Designing a minibinder for a DsbD N-terminal domain

The binder covers a strand and neighbouring loops on the N-terminal domain of the thiol:disulfide interchange protein DsbD from an Acidobacteriota bacterium. This surface offers backbone for hydrogen bonding, aromatic rings for packing and several acidic side chains.

Target sequence: MRSKVCSSLAALLLWTAVSAAQFRGFQAASVLPPPPLRLEAGSEIEVPLVVRIRPGYHMNSNQPREEYLIPTTLSWEAPGLELVRVDYPEAEIVRYDFSEEPLSVYSGEITITTVFRVPAKVPALGEVRGSLRYQACNDKACLAPTSADFQTAVLR

Starting binder, 91 residues: EEEEDEEEDEEEIKRLLRKLVREFKRKLRRNQVPEIRERGAFDFSLIRKFVREVLRESGFPEKLSKKVQKRMFNRLFNRMLKFLLKLLEQQ

Modelled complex:
């Protein structure tokens, strides 16, 4: 491999690939997949997502106090179900050394509960997928925003 | 009268803030952005160091009250924090 030109493009591509791979498996939080869903025609179902945040880390709440802070947001791929609401827990208001103003955050273990409405004609789903987008910091650093993806089965 | 002085200080702070933010971004892109993108993270100490350095180099008026000085520091810190958070979001 020629080092001059190939190094510029190959090193850039390798550098970005290595960086992405180094953080692809790292998660400041993990999610417990929800229990399997049973879709009953015309019912509402509550789907709990347990989120475990590493000790020493926090993430912004769903309604951070500053517009530039990236909120924790749960999104779903559940075609045929009506998303009624996503209930986020009460945030903690914490003052950290790195921030003059208190931050609205989640830490430890939290539960985010989603309410779906099942239509009269039950969708033919085998699974439901979701993604928790968040950005975490500890007392010294902030990490890139990332997603914790999950899925759960739909029972017949 | 104090309200007029605060408004004049605010406009001067905004002007200086825009200039310093441009200088910060230029310096970061040259020296620090590749490392930050490779790590996928940044340390708060980096922001504090750069904010202090740029304020010192700008000839930050020492006659300003401690309240105004702290406000300037925090606004620069928050602008740089926002820039780095967006940088990490874009990768």
């Amino acid at each position: 491999m020629r080092s001059k030109v190939c190094s510029s493009l190959a090193a850039l591509l390798l550098w970005t690939a290595v960086s992405a791979a180094q953080f692809r498996g790292f998660q400041a939080a993990s999610v417990l997949p929800p229990p399997p869903l049973r879709l009953e025609a015309g019912s509402e179902i509550e789907v709990p997502l347990v989120v475990r945040i590493r000790p020493g880390y926090h993430m912004n709440s769903n309604q951070p106090r500053e517009e530039y802070l990236i909120p924790t947001t749960l999104s779903w791929e559940a075609p045929g179900l009506e998303l009624v609401r996503v209930d986020y827990p009460e945030a903690e208001i914490v003052r950290y050394d790195f921030s003059e103003e208190p931050l609205s955050v989640y830490s430890g273990e939290i539960t985010i509960t989603t309410v779906f409405r099942v239509p009269a004609k039950v969708p033919a789903l085998g699974e439901v997928r979701g993604s928790l987008r968040y950005q975490a910091c500890n007392d010294k650093a902030c990490l890139a925003p990332t997603s914790a993806d999950f899925q759960t089965a739909v029972l017949r | 009268e104090e309200e007029e002085d605060e408004e004049e200080d605010e406009e001067e702070i905004k002007r200086l803030l825009r200039k310093l933010v441009r200088e910060f971004k230029r310096k970061l892109r040259r020296n620090q952005v590749p490392e930050i993108r490779e790590r996928g993270a940044f340390d708060f100490s980096l922001i504090r160091k750069f904010v202090r350095e740029v304020l010192r180099e700008s000839g930050f008026p020492e006659k300003l009250s401690k309240k105004v000085q702290k406000r300037m520091f925090n606004r620069l810190f928050n602008r740089m924090l926002k820039f780095l958070l967006k940088l990490l979001e874009q990768q």

The binder's Gly40, Phe42 and Phe44 form backbone hydrogen bonds with the target's Ala144, Cys142 and Lys140, respectively, while its last helix lies across target Tyr68 and Ile70. All structures here are modelled, and every verdict on binding is a prediction drawn from them, not a measurement. Each mutant is made from and compared with the template, the best design so far. Substitutions are always in the binder.

1. Problem: Does binding survive glycine 40 to phenylalanine intact? Solution: No, it is predicted to weaken. This loop glycine hydrogen-bonds through its backbone to target Ala144, whereas the mutant cannot be placed reliably on the target. The loop may need glycine's flexibility or lack room for a ring. The template keeps Gly40.

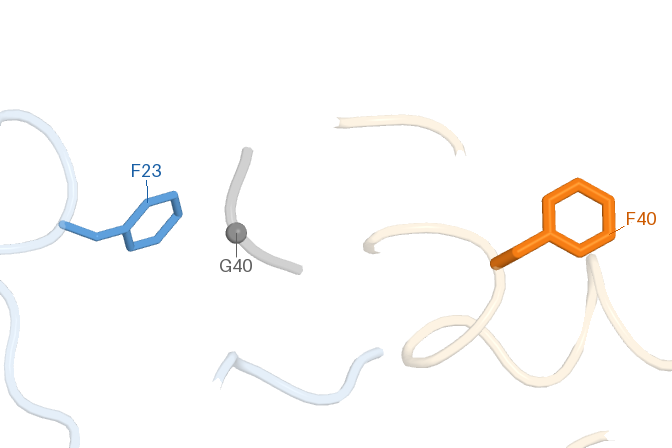
Glycine 40 to phenylalanine, laid onto the template's pose near target Phe23, with old side chains gray, new ones orange and target residues blue. Dashes in these pictures mark polar contacts in a single prediction; the text counts only contacts that most of the models share.

2. Problem: Is this binder improved by phenylalanine 42 to isoleucine? Solution: It appears so, with stronger binding predicted. This strand position keeps its backbone hydrogen bond to target Cys142, although it stops packing against that residue. The contacts do not explain the gain, but beta-branched isoleucine favors strands and may steady the pairing. Ile42 enters the template.

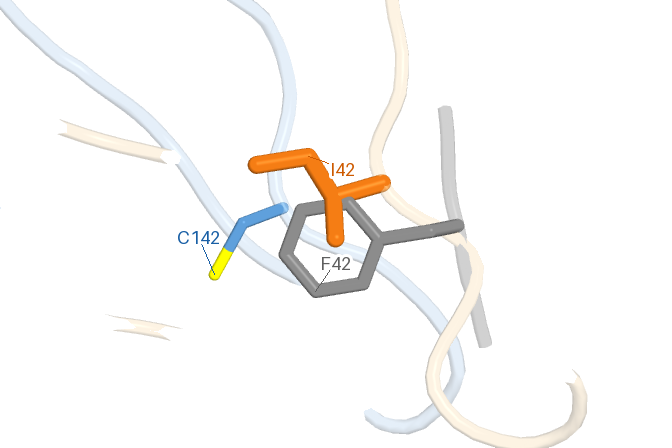
Phenylalanine 42 to isoleucine, beside target Cys142.

3. Problem: How would arginine 48 to lysine change the interaction with the target? Solution: By prediction, it likely wouldn't. The binder shifts on the target, but neither side chain at this third-helix position makes a lasting contact, and the positive charge is preserved. The template stands.

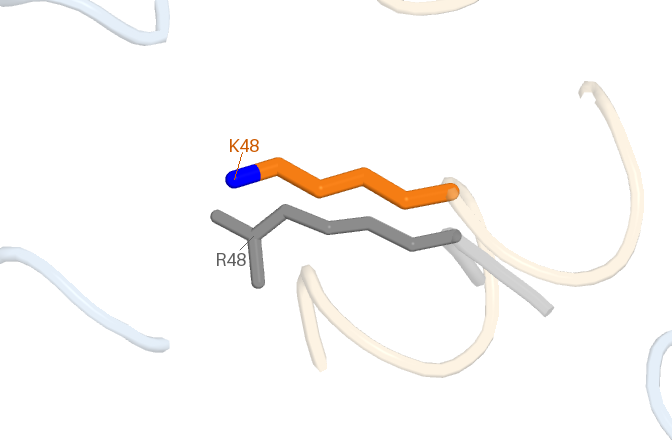
Arginine 48 to lysine, with the old binder laid onto the new pose and no target residue near enough to draw.

4. Problem: What's the likely effect of asparagine 78 to lysine together with leucine 81 to methionine? Solution: A predicted gain in binding. In the last helix, Asn78 rests against target Glu100, while the longer lysine also reaches Phe98 and Ser99. Methionine, like leucine, packs against target Phe98. The binder repositions, and its Arg79 gains a salt bridge to target Glu100. Added positive charge plausibly suits this acidic loop, though neither substitution is tested alone. Both join the template.

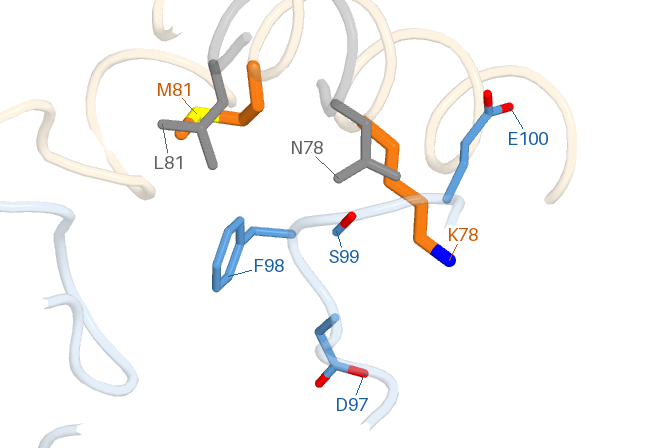
Asparagine 78 to lysine and leucine 81 to methionine, with the old binder laid onto the new pose, near target Asp97, Phe98, Ser99 and Glu100.

5. Problem: Does methionine 81 to phenylalanine improve complementarity at the interface? Solution: No, predicted binding worsens. Methionine lies against target Phe98, but the ring meets Tyr68 and Cys142 as the binder moves. Binder Lys78 trades its packing on target residues 98 to 100 for a salt bridge to Glu66, and binder Asn74 engages target Glu100. These exchanges give no clear cause, though a rigid ring may fit less readily than flexible methionine. Met81 stays.

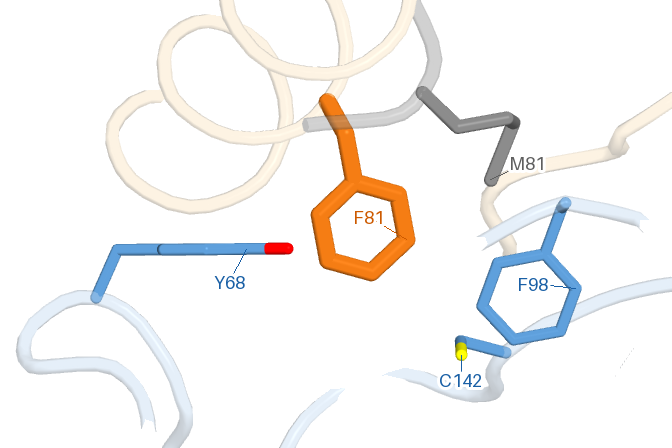
Methionine 81 to phenylalanine, with target Tyr68, Phe98 and Cys142.

6. Problem: Does binding survive glutamate 35 to threonine and arginine 48 to glutamate intact? Solution: No, it is predicted to weaken sharply. Position 35, in the second helix, has no stable target contact either way. Arg48 grazes target Asp97, and glutamate loses that contact. The binder shifts, its Lys78 moving to target Glu66 and Tyr68 and its Asn74 meeting Glu100. Repulsion from the acidic loop is plausible, but the threonine could also contribute. Neither is kept.

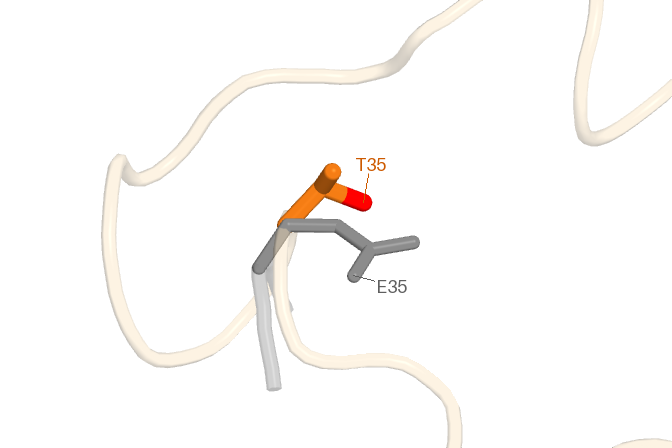
Glutamate 35 to threonine, with the old binder laid onto the new pose and no target residue within drawing range.

7. Problem: Is this binder improved by lysine 86 to tryptophan? Solution: It appears not; predicted binding worsens greatly. Lys86, in the last helix, lies against target Tyr68, while the mutant finds no dependable binding position. Bulk or the lost charge may be responsible. The template retains lysine.

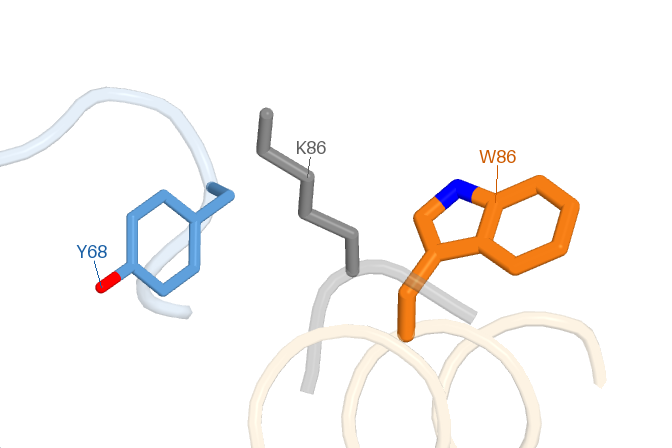
Lysine 86 to tryptophan, laid onto the template's pose beside target Tyr68.

8. Problem: How would leucine 17 to phenylalanine with leucine 85 to asparagine change the interaction? Solution: It would be expected to strengthen it. Position 17, in the first helix, stays clear of the target. Leu85 packs against target Tyr68 and Cys142, whereas asparagine hydrogen-bonds to the Tyr68 backbone and to Gln135, and nestles against Ile70 and Pro145. In the altered pose, binder Lys78 leaves the target's Phe98 loop, but binder Arg48, Lys70 and Asn74 engage it, Lys70 through a salt bridge to Glu100. The amide's new bonds offer a plausible explanation, although Phe17 could act through the fold. The template takes both.

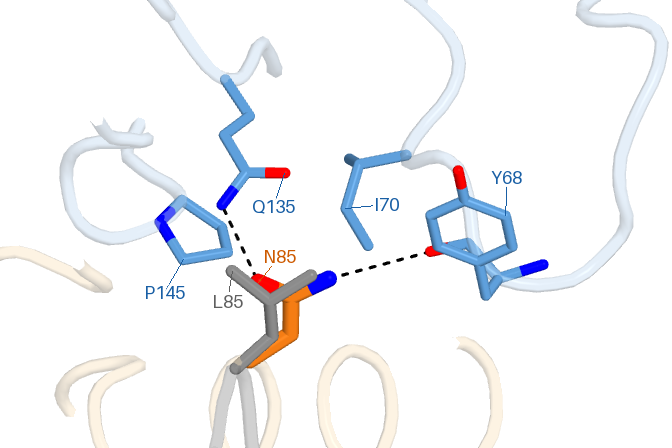
Leucine 85 to asparagine, with the old binder laid onto the new pose, among target Tyr68, Ile70, Gln135 and Pro145.

9. Problem: What's the likely effect of isoleucine 42 to methionine plus arginine 48 to valine? Solution: A predicted loss in binding. Methionine keeps the backbone bond to target Cys142 and adds packing there, and binder Asn74 gains a hydrogen bond to target Glu100. Valine, however, gives up arginine's hydrogen bonds to the backbone of target Asp97 and Phe98, and its packing on Phe98. Shortening position 48 or losing the branching at 42 could each be costly. The template is unchanged.

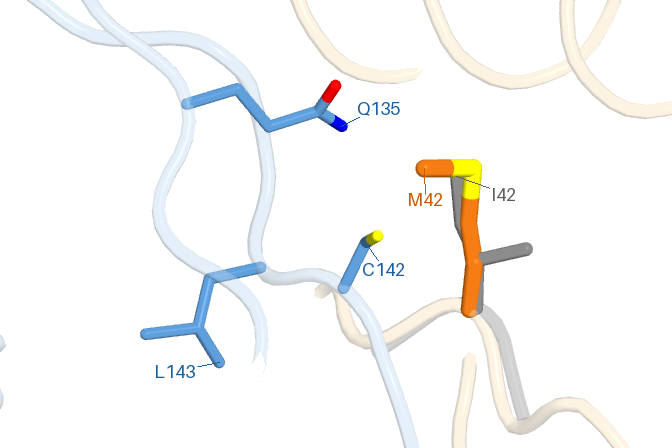
Isoleucine 42 to methionine, near target Gln135, Cys142 and Leu143.

10. Problem: Do arginine 48 to tyrosine and lysine 82 to serine improve complementarity? Solution: No, predicted binding is about the same. Tyrosine only brushes target Asp97 and Phe98, without arginine's hydrogen bonds. Serine, in the last helix, drops lysine's salt bridge to target Glu67 and most of its contact with Tyr68. These interactions seem dispensable, perhaps because water competes for them. Neither substitution is adopted.

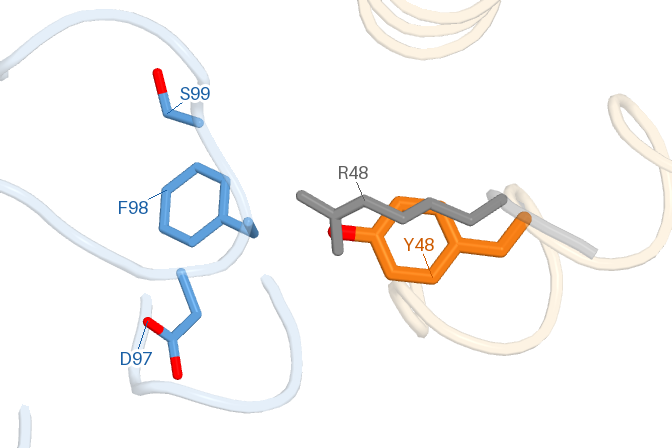
Arginine 48 to tyrosine, near target Asp97, Phe98 and Ser99.

11. Problem: Does binding survive arginine 48 to tryptophan and asparagine 74 to tyrosine intact? Solution: Yes, essentially intact in the model. Tryptophan swaps arginine's hydrogen bonds for a light touch on target Phe98. Tyr74, in the last helix, rests on target Glu100 as asparagine does, while binder Lys70 loses its salt bridge there. The rings seem tolerated without net benefit, so the template stands.

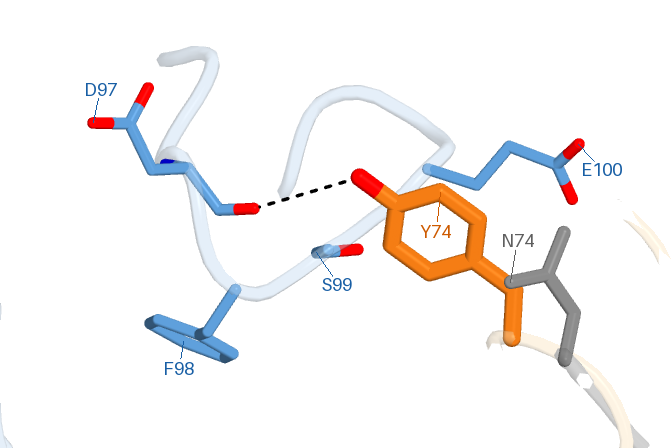
Asparagine 74 to tyrosine, beside target Asp97, Phe98, Ser99 and Glu100.

12. Problem: Is this binder improved by alanine 41 to tryptophan with arginine 48 to tryptophan? Solution: It appears not; predicted binding hardly changes. On the strand, Ala41 skims target residues 141 to 143, whereas tryptophan packs against Ala141 and Leu143. Trp48 lies on target Asp97 and Phe98, and binder Asn74 gains a hydrogen bond to target Glu100. The extra packing may merely offset arginine's lost bonds. Neither is carried forward.

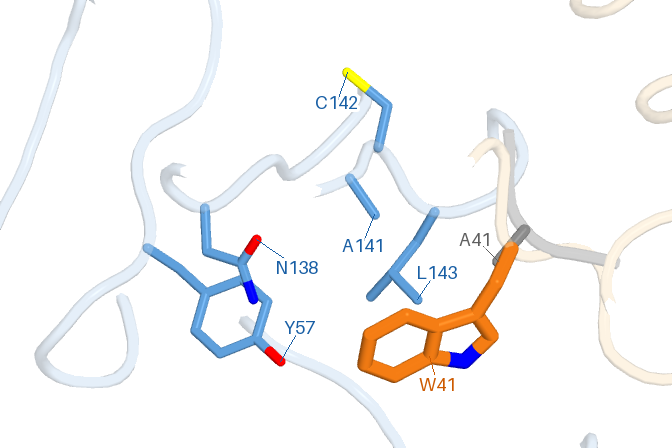
Alanine 41 to tryptophan, among target Tyr57, Asn138, Ala141, Cys142 and Leu143.

13. Problem: How would alanine 41 to isoleucine with arginine 48 to lysine change the interaction? Solution: It is predicted to strengthen it. Isoleucine, like alanine, only skims target residues 141 to 143, but neighbouring binder Ile42 now packs against target Cys142. Lysine loses arginine's hydrogen bonds and just reaches target Asp97 and Phe98. Branching may again steady the strand. Lysine alone is neutral in mutant 3, but that template differs, so the credit remains uncertain. Both enter the template.

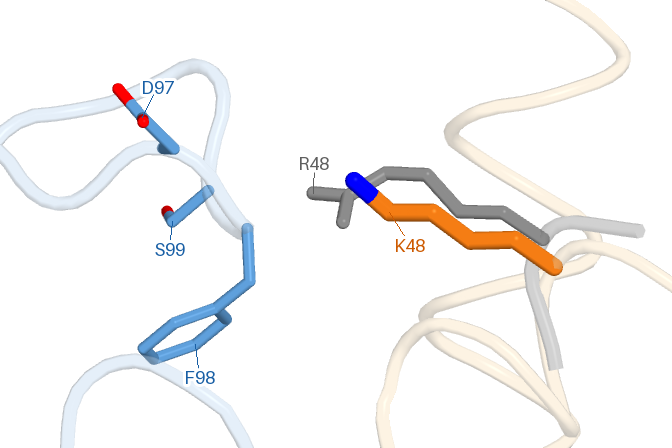
Arginine 48 to lysine, near target Asp97, Phe98 and Ser99.

14. Problem: What's the likely effect of asparagine 74 to isoleucine and leucine 88 to tryptophan? Solution: A large predicted loss in binding. Position 74 still rests on target Glu100. Near the binder's end, tryptophan extends leucine's contact with target Ala144 to Pro145, while binder Glu89 loses its hold on that proline. Crowding by the ring is possible, as is a poor match between isoleucine and the charged glutamate. The template keeps Asn74 and Leu88.

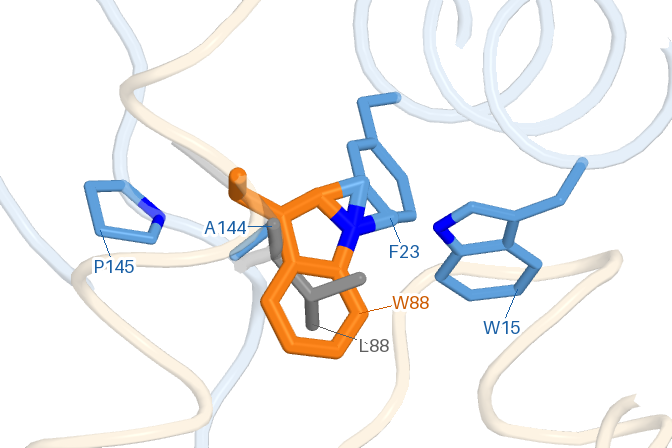
Leucine 88 to tryptophan, with the old binder laid onto the new pose, near target Trp15, Phe23, Ala144 and Pro145.

15. Problem: Do glutamate 10 to lysine and lysine 70 to arginine improve complementarity? Solution: No, computed binding is much the same. Position 10, in the first helix, makes no lasting target contact. Arg70, in the last helix, preserves lysine's salt bridge to target Glu100 and adds packing, suggesting that either positive side chain serves. The template stands.

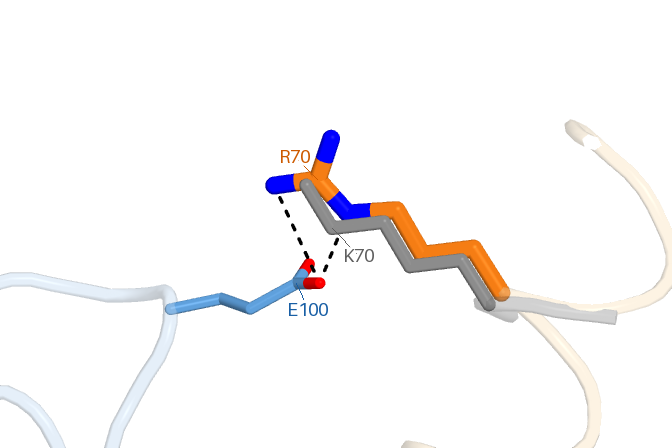
Lysine 70 to arginine, beside target Glu100.

The best design is mutant 13, which carries Phe17, Ile41, Ile42, Lys48, Lys78, Met81 and Asn85. It is predicted to bind far better than the starting binder, with a confidently modelled interface.

Final sequence: EEEEDEEEDEEEIKRLFRKLVREFKRKLRRNQVPEIRERGIIDFSLIKKFVREVLRESGFPEKLSKKVQKRMFNRLFKRMMKFLNKLLEQQ

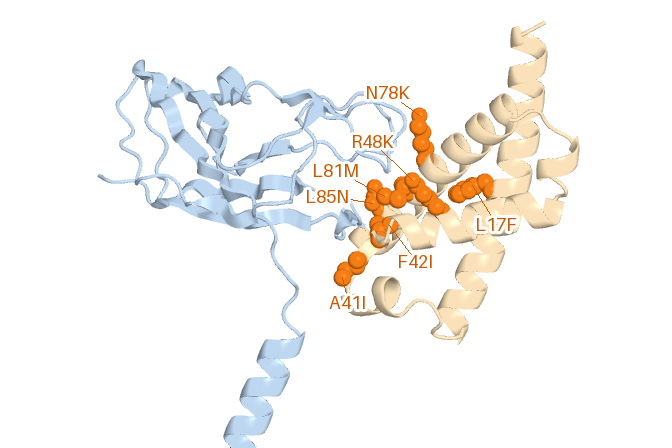
The final complex, with the target pale blue, the binder pale orange and side chains that differ from the start as orange spheres.

The predictions favor a binder that pairs its backbone with target residues 140 to 144, using glycine at 40, isoleucine at 42 and perhaps isoleucine at 41. Binder Phe44, never varied, packs between that stretch and target Phe98, which binder Phe77 also covers. Along the last helix, the favored design places flexible Met81 against target Tyr68 and Cys142, the amide of Asn85 by the Tyr68 backbone and Gln135, and Leu88 on Ala144.

Its charges complement the target's: binder Lys70 meets Glu100, Lys78 meets Glu66 and Glu101, and Glu89 meets Arg133. The bridge from binder Lys82 to target Glu67 appears less important, and position 48 accepts basic or aromatic side chains. The predictions disfavor large rings at binder positions 40, 81 and 86. Less certainly, because they come in paired substitutions, they also disfavor glutamate or valine at 48, methionine at 42, isoleucine at 74 and tryptophan at 88.